The starting design was an antibody Fv directed at a DUF3052 domain-containing protein from Actinomycetes.

Target sequence: MGLVSMADPTPSAPQARKLGLKPGLRLAVINQPAGWSFAEAPVDLELVNEGPADVILAFFTTMAEVADRYPVLGERIRPAGGLWIAWPRRAAGHRSDIDGDVLRELILPTGLVDNKNAAIDEDWSGLRFVWRLNQR

Starting design: VH: QITLKESGPTLVKPTQTLTLTCTFSGFSLSTTGLEISWIRQPPGKALEWLASIFEDDVKFNNPSLKSRLTVTKDTSKNQVVLTMTNMDPVDTATYYCARRSFDGKDGEIKAIWGQGTLVTVSS VL: DIQMTQSPSSLSTSVGDRVTITCRASQDDLSAVAWYQQKPGKAPKLLIYADDKLESGVASRFSGSGSGTDFTFTISSLQPEDVATYFCQQLSGELYTFGQGTKLEIK

Predicted starting complex, target first:
Amino acid sequence: MGLVSMADPTPSAPQARKLGLKPGLRLAVINQPAGWSFAEAPVDLELVNEGPADVILAFFTTMAEVADRYPVLGERIRPAGGLWIAWPRRAAGHRSDIDGDVLRELILPTGLVDNKNAAIDEDWSGLRFVWRLNQR
Amino acid sequence: QITLKESGPTLVKPTQTLTLTCTFSGFSLSTTGLEISWIRQPPGKALEWLASIFEDDVKFNNPSLKSRLTVTKDTSKNQVVLTMTNMDPVDTATYYCARRSFDGKDGEIKAIWGQGTLVTVSS
Amino acid sequence: DIQMTQSPSSLSTSVGDRVTITCRASQDDLSAVAWYQQKPGKAPKLLIYADDKLESGVASRFSGSGSGTDFTFTISSLQPEDVATYFCQQLSGELYTFGQGTKLEIK
Repeated sequence: MGLVSMADPTPSAPQARKLGLKPGLRLAVINQPAGWSFAEAPVDLELVNEGPADVILAFFTTMAEVADRYPVLGERIRPAGGLWIAWPRRAAGHRSDIDGDVLRELILPTGLVDNKNAAIDEDWSGLRFVWRLNQR
Repeated sequence: QITLKESGPTLVKPTQTLTLTCTFSGFSLSTTGLEISWIRQPPGKALEWLASIFEDDVKFNNPSLKSRLTVTKDTSKNQVVLTMTNMDPVDTATYYCARRSFDGKDGEIKAIWGQGTLVTVSS
Repeated sequence: DIQMTQSPSSLSTSVGDRVTITCRASQDDLSAVAWYQQKPGKAPKLLIYADDKLESGVASRFSGSGSGTDFTFTISSLQPEDVATYFCQQLSGELYTFGQGTKLEIK
């Protein structure tokens, strides 16, 4: 049976696909909100608490938290990983001092650049940052 | 209403330098996260990205053309300028400028293209 | 350099049919994919961005999906006004790469 006898990789769920989650990747979830879970549990990923990650999903409710944490999180995704910053979704009626404009104002000067936006779910907006090619 | 319009010569001789201007209205070139790109399309062929410039003046050029391309921004004139050196008949194409920015508090991305300008390179 | 291989290069089908167009990236580097519609003599029009997000004002029969290196664009029920050339576009870091295009016609 060799490699052929291993179960085929489970197709990515829609949320996992948005986030770029695939079997074998290292995933870190930062500040996971109380009661929050993936709509469909991601499988075949390496969950990492510290050190290098291929994808980080980080939840924040204030810009102060973003400013404190994003530099370390950015270093963890080098050279080619993605940092998803998630914040309370305005379209769902939530409020915070975070939005896409202030995130970009804070983060773009460092050499990280956003390349994708998505609703993480109905309650959380997300923006994915990667290192600019000249910073890798 | 946001608009972009390409302008410049429609006929260029081989070896000459092409200068194209993208003129904008309805937004500021100082908008955080703004990206302006130049894309061309030879008649009947695929689109080819040429260069991009960001609000903070960071620039990226297509690696296959990098030494031929210069992109600059003049915020006071609401213009982005593409310069392409050593033009050749294979560079005959419609040249577009396009804008990418965020629109909305949930980080939605928007893209708007100019109508394009045909540049013919021939003797 | 990343290449986008788009298939098929042309497609002829009937009104009401489902249309599927694919793009394959030569590398998986967490890039985002967009899909454009272009009618003769016109600038490209963005339909889908960020892999699967519908641009404002775009009909719901258009959709995108995929991840990694394999991306799919679908028209659920072809309409006469959908006759056009369709392009995928990848953003890898700050570099844009377009697919070769798919010319869509009605039988």

Binder residues are marked HC (heavy chain) or LC (light chain) and numbered sequentially along each chain; unmarked residues belong to the target. The third HC loop lay across strand residues Asp114, Asn117 and Leu127, while the first met the helix bearing Arg104 and Glu105. Acidic binder side chains paired with Lys22, Lys116 and Arg132. All structures and outcomes here are computed predictions, untested by experiment.

Trial 1, HC Gly107→Val/Ile109→His, changed a glycine whose backbone hydrogen-bonded to Asn117 and an isoleucine resting against that same residue. The variant ranked far lower than the start. It had no reliable pose, so crowding by the valine is only one possible explanation.

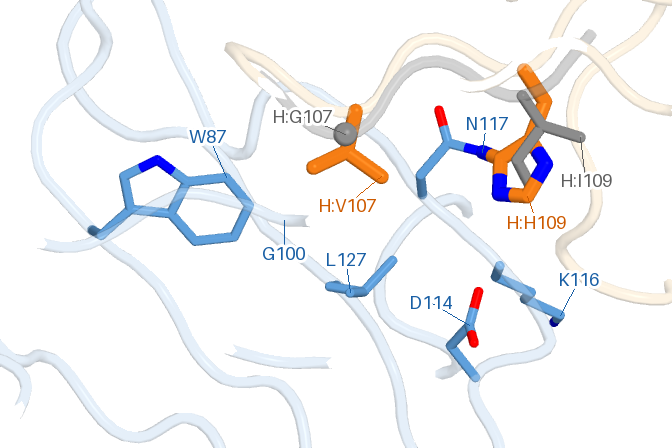
HC Gly107→Val/Ile109→His near Trp87 and Asn117, with old side chains gray, new ones orange and target residues blue. Only one of the repeated predictions is pictured each time, with dashes for its possible hydrogen bonds; the text follows the consensus of the predictions, so the two can differ.

Trial 2 was HC Asp106→Ile/LC Ser92→Phe. The aspartate had hydrogen-bonded to Ser125 and the backbone of Arg90 and Ala91; the serine had grazed Leu133. Predicted binding was greatly reduced, and no dependable complex emerged. Isoleucine cannot make those side-chain bonds, although either change could have been responsible.

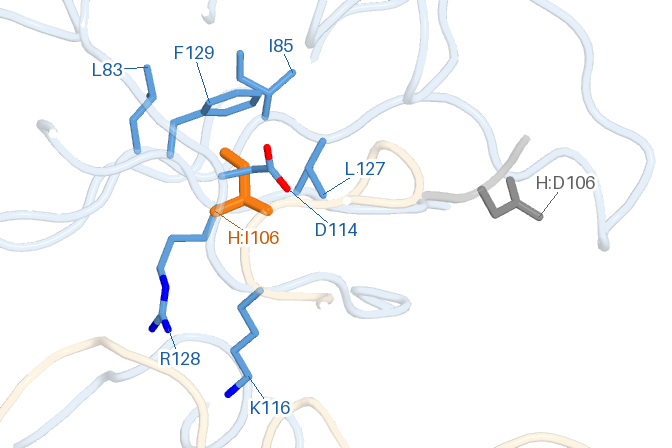
HC Asp106→Ile, overlaid on the earlier pose, with Asp114, Lys116 and Leu127.

In trial 3, HC Phe102→Arg/LC Leu95→Tyr replaced a ring lying against Arg104, Asp114 and Leu127 and a leucine touching Leu133. This was a much poorer predicted binder, with uncertain placement. A positive charge beside Arg104 may have contributed.

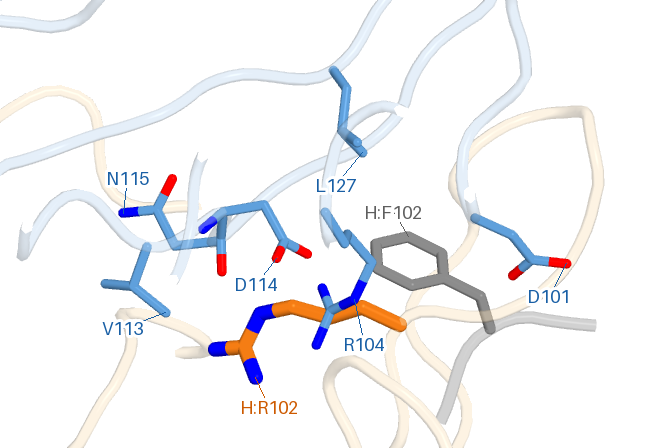
HC Phe102→Arg, overlaid on the earlier pose, with Arg104, Asp114 and Leu127.

Trial 4, LC Gly93→Ala/Glu94→Leu, altered a glycine skimming Leu133 and Arg136 and a glutamate that salt-bridged Arg132 and hydrogen-bonded to the Leu133 backbone. By the model, the variant was far less likely to bind. Its pose was unresolved, but removing the charge opposite Arg132 was a plausible cost.

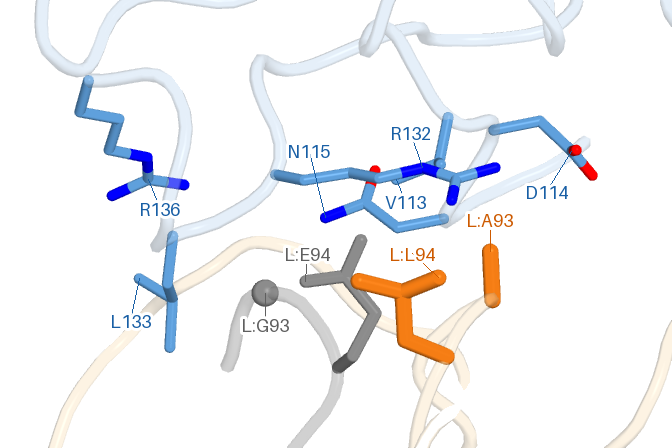
LC Gly93→Ala/Glu94→Leu near Arg132, Leu133 and Arg136.

Trial 5, LC Tyr49→Asn, changed a framework residue in marginal contact with Asn117. It ranked lower than the start. The asparagine made similarly faint contact, leaving the decline unexplained.

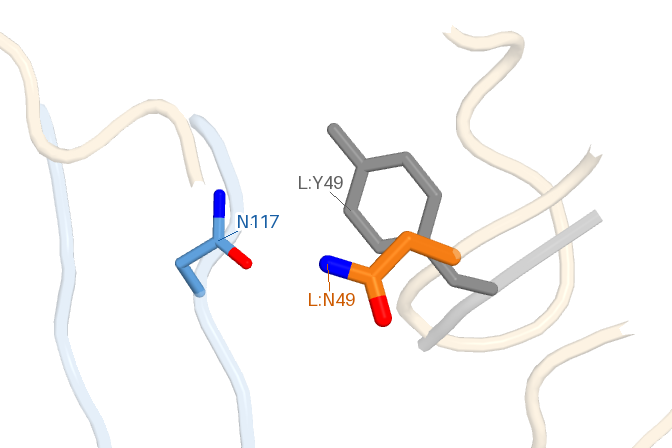
LC Tyr49→Asn beside Asn117.

Trial 6 introduced HC Asp56→Asn/Gly107→Asn. The aspartate had paired with Arg132, and the glycine backbone had bonded to Asn117. Predicted binding was improved, and both changes were carried forward. HC Asn56 now hydrogen-bonded to the Glu105 backbone, while HC Asn107 kept the Asn117 bond, touched Ser125 and bonded to the Gly126 backbone. HC Glu35 also gained a salt bridge to Arg104. The amides probably suited the target's exposed backbone, though their contributions were not separated.

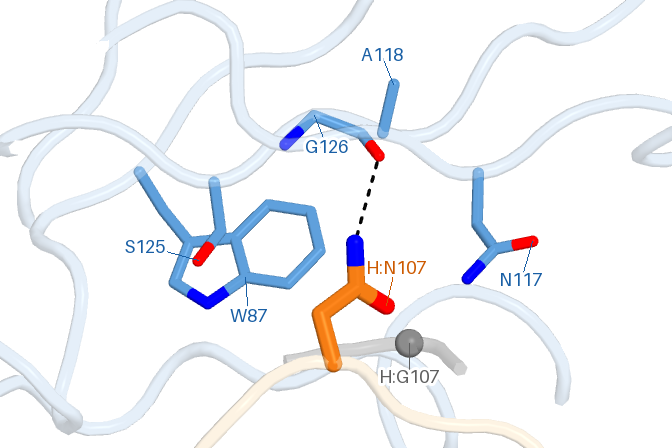
HC Gly107→Asn with Asn117, Ser125 and Gly126.

In trial 7, HC Thr32→Asn/Gly33→Arg replaced a threonine against Asp101, Val102 and Glu105 and a glycine whose backbone bonded to Arg104. The pair was expected to reduce affinity relative to the best design so far. The arginine reached Asp101, but the asparagine held no steady contact, suggesting that smaller residues fitted this helix better.

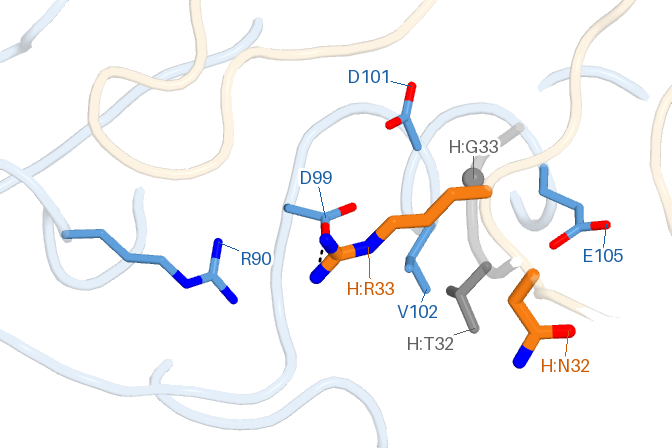
HC Thr32→Asn/Gly33→Arg near Asp101, Val102 and Glu105, with the old binder overlaid on the new pose.

Trial 8, HC Asp106→Phe/Asn107→Gly, changed an aspartate that now only brushed Ala91 and the asparagine engaging Asn117, Ser125 and Gly126. The design ranked far lower. The phenylalanine found no stable partner, and the glycine kept only the Asn117 backbone bond. Lost polar contacts and an unaccommodated ring may both have mattered.

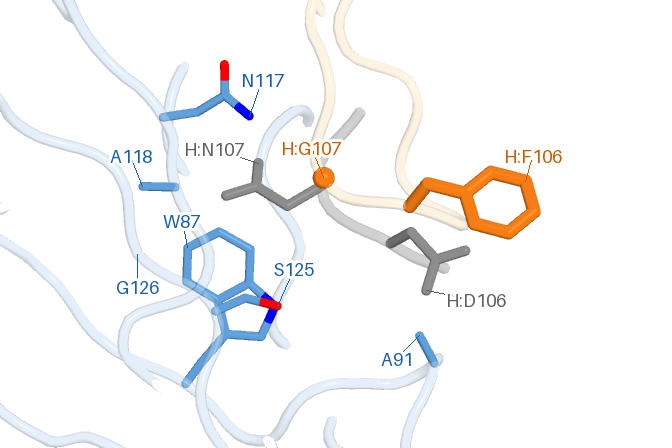
HC Asp106→Phe/Asn107→Gly with Ala91, Asn117 and Gly126.

Trial 9 was LC Gly93→Gln/Glu94→Asp. The glycine had lightly touched Val113, Asn115 and Val130, while the glutamate held Arg132 and the Leu133 backbone. A much poorer predicted binder resulted. The glutamine lay against Leu133, and the shorter acid kept the salt bridge but lost the backbone bond. Either that loss or the added bulk could have been responsible.

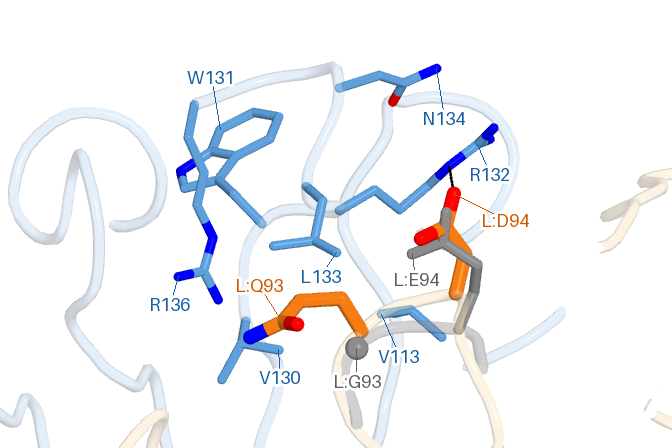
LC Gly93→Gln/Glu94→Asp near Val113, Arg132 and Leu133.

Trial 10, HC Val58→Met, lengthened a side chain nestled against Leu108 and Pro109. Predicted binding was reduced. Methionine retained only Leu108, and the salt bridge from LC Glu94 to Arg132 disappeared. The compact, branched valine apparently matched this patch better.

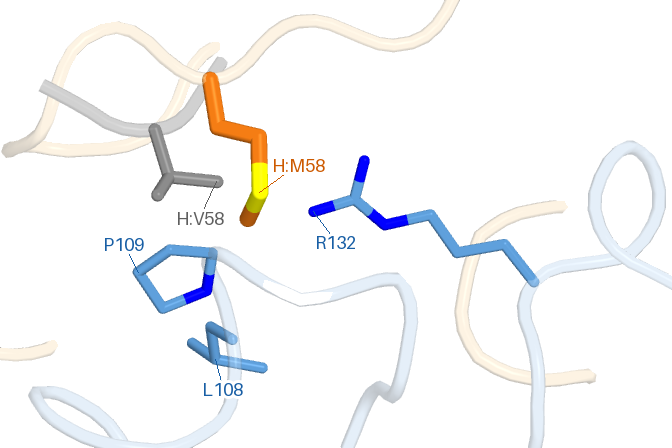
HC Val58→Met with Leu108, Pro109 and Arg132.

In trial 11, HC Gly104→Leu/Asn107→Pro replaced a glycine grazing Arg90 and the asparagine bonded to Asn117 and Gly126. The model judged binding far less likely and gave no reliable pose. Proline lacks a backbone amide hydrogen, and both changes restrict the backbone, so the loop may have lost its binding shape.

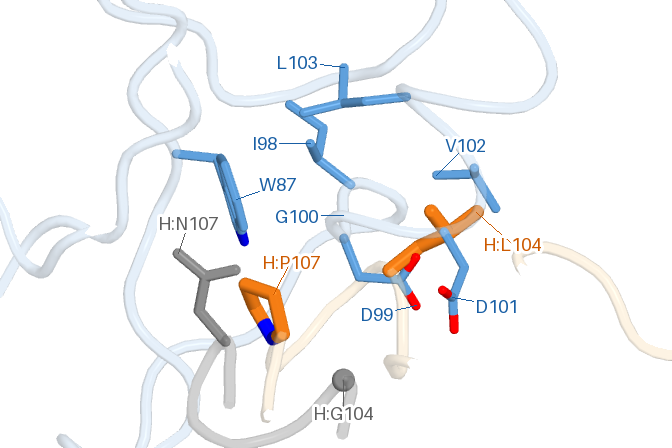
HC Gly104→Leu/Asn107→Pro, overlaid on the earlier pose, with Trp87, Gly100 and Asp101.

Trial 12 was HC Phe102→Lys/LC Asp29→Met. The phenylalanine had contacted Gly100, Asp101, Arg104, Asn117 and Leu127; the aspartate backbone had bonded to Arg128. The changes were expected to reduce affinity sharply, and placement was uncertain. As in trial 3, a cation near Arg104 was a possible cause, again confounded by another change.

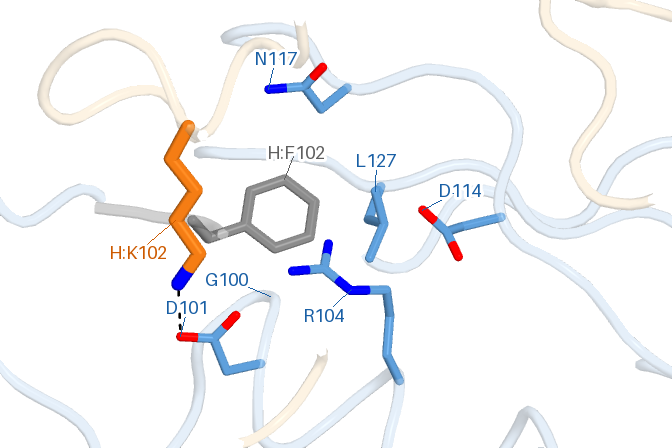
HC Phe102→Lys with Asp101, Arg104 and Leu127.

Trial 13, LC Leu91→Gln, changed a residue resting on Asn115. The variant ranked higher and became the best design so far. Glutamine preserved that contact and added a hydrogen bond to the Asp114 backbone. Satisfying this polar strand probably outweighed losses elsewhere, including the LC Glu94 salt bridge.

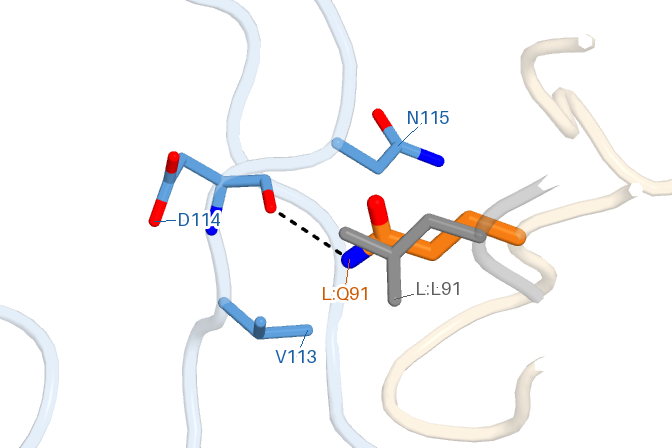
LC Leu91→Gln beside Val113, Asp114 and Asn115.

In trial 14, HC Phe54→Gly/LC Tyr49→Asn removed rings that lay against Leu108 and Asn117, respectively. Predicted binding was greatly reduced. The glycine made no steady contact, the asparagine scarcely reached Asn117, and HC Val58 lost Leu108. Because the LC change alone had cost less in an earlier background, uncovering Leu108 probably added to the decline.

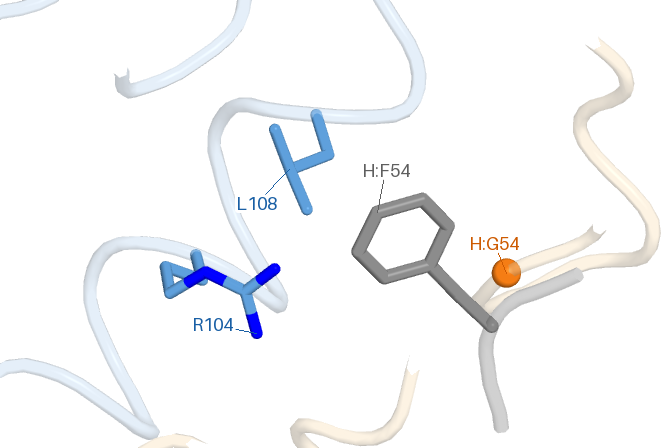
HC Phe54→Gly with Arg104 and Leu108.

Trial 15, HC Ser101→Ile/Phe102→Leu, altered a serine with no steady target contact and the ring against Gly100, Arg104, Asn117 and Leu127. Predicted binding was essentially unchanged, and the pair was not retained. Leucine kept the same partners, while isoleucine gained none, suggesting that a nonpolar side chain could fill the ring's site without being aromatic.

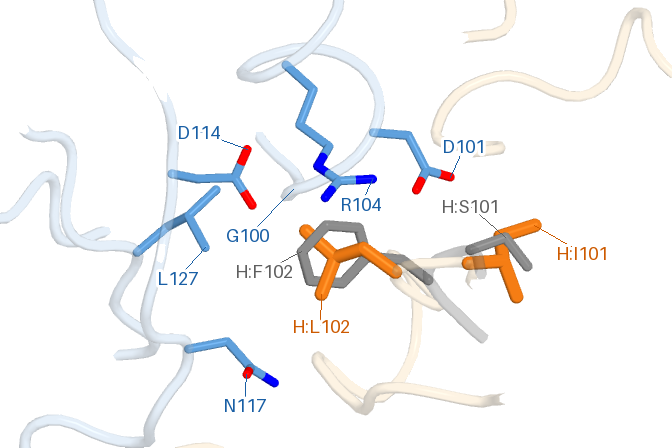
HC Ser101→Ile/Phe102→Leu near Gly100, Arg104 and Leu127.

Trial 16 was HC Glu55→Ser/LC Ala32→Asp. The glutamate had sat near the like-charged Glu105, and the alanine had touched Lys116. The changes were expected to enhance affinity, and both were kept. The serine hydrogen-bonded to Glu105; the aspartate salt-bridged Lys116 and bonded to the backbone of Asn115 and Asn117. Relieved repulsion and the new charge pair could each have helped.

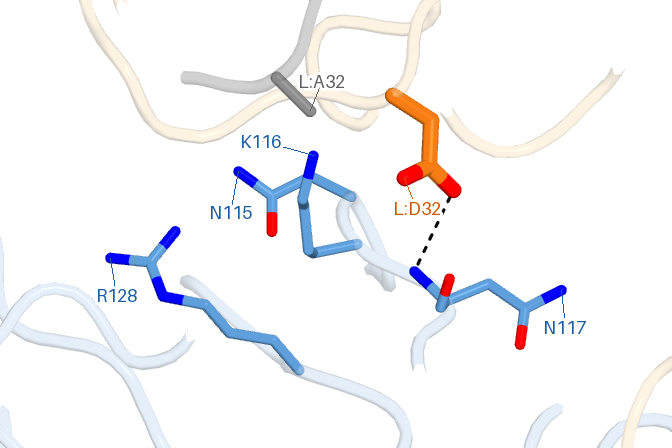
LC Ala32→Asp with Asn115, Lys116 and Asn117.

Trial 17, LC Glu94→Asp, shortened an acid that again paired with Arg132 and bonded to the Leu133 backbone. It ranked about level with the best design so far and was not adopted. The salt bridge survived without the backbone bond. That bond therefore seemed dispensable, pointing to LC Gly93→Gln as the likelier liability in trial 9, although the backgrounds differed.

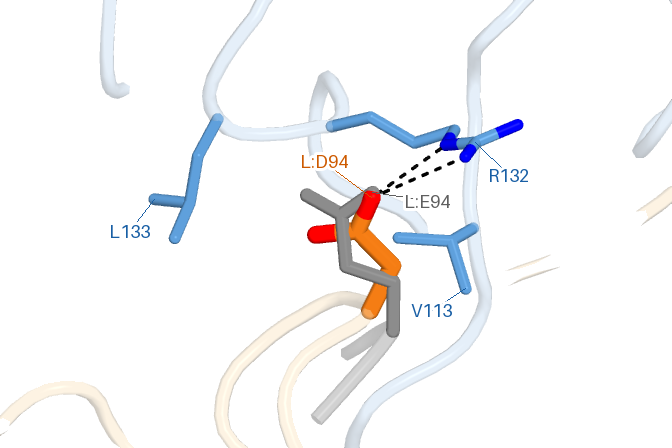
LC Glu94→Asp with Arg132 and Leu133.

The best design overall came from trial 16 and ranked far higher than the start. It carried HC Glu55→Ser/Asp56→Asn/Gly107→Asn and LC Ala32→Asp/Leu91→Gln.

Final design: VH: QITLKESGPTLVKPTQTLTLTCTFSGFSLSTTGLEISWIRQPPGKALEWLASIFSNDVKFNNPSLKSRLTVTKDTSKNQVVLTMTNMDPVDTATYYCARRSFDGKDNEIKAIWGQGTLVTVSS VL: DIQMTQSPSSLSTSVGDRVTITCRASQDDLSDVAWYQQKPGKAPKLLIYADDKLESGVASRFSGSGSGTDFTFTISSLQPEDVATYFCQQQSGELYTFGQGTKLEIK

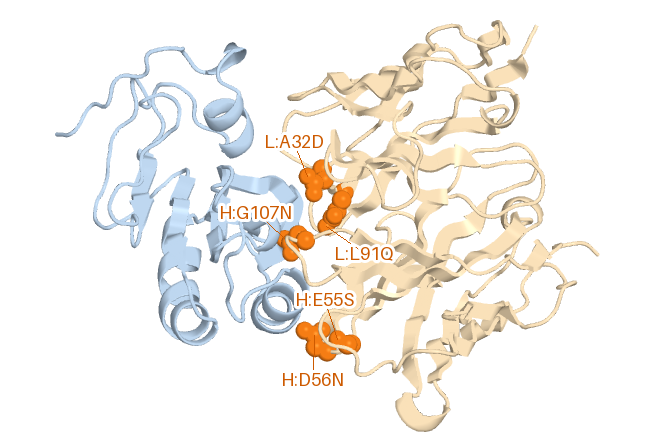
The final complex, with the target pale blue, the binder pale orange and side chains differing from the start as orange spheres.

Taken together, the predictions favored acids facing the target's basic residues: LC Asp32 at Lys116, and either glutamate or aspartate at LC 94 opposite Arg132. Near Glu105, they favored neutral hydrogen-bonding residues at HC 55 and 56. Amides at LC 91 and HC 107 suited the strand from Asp114 to Asn117. Nonpolar contact rested on HC Phe54 and HC Val58 at Leu108, and on phenylalanine or leucine at HC 102 against Arg104 and Leu127. The predictions also favored keeping HC Asp106 and LC Tyr49. Features to avoid, inferred from paired changes, were positive charge at HC 102, hydrophobic replacements at HC 106, valine or proline at HC 107, and added bulk at HC 33 or LC 93.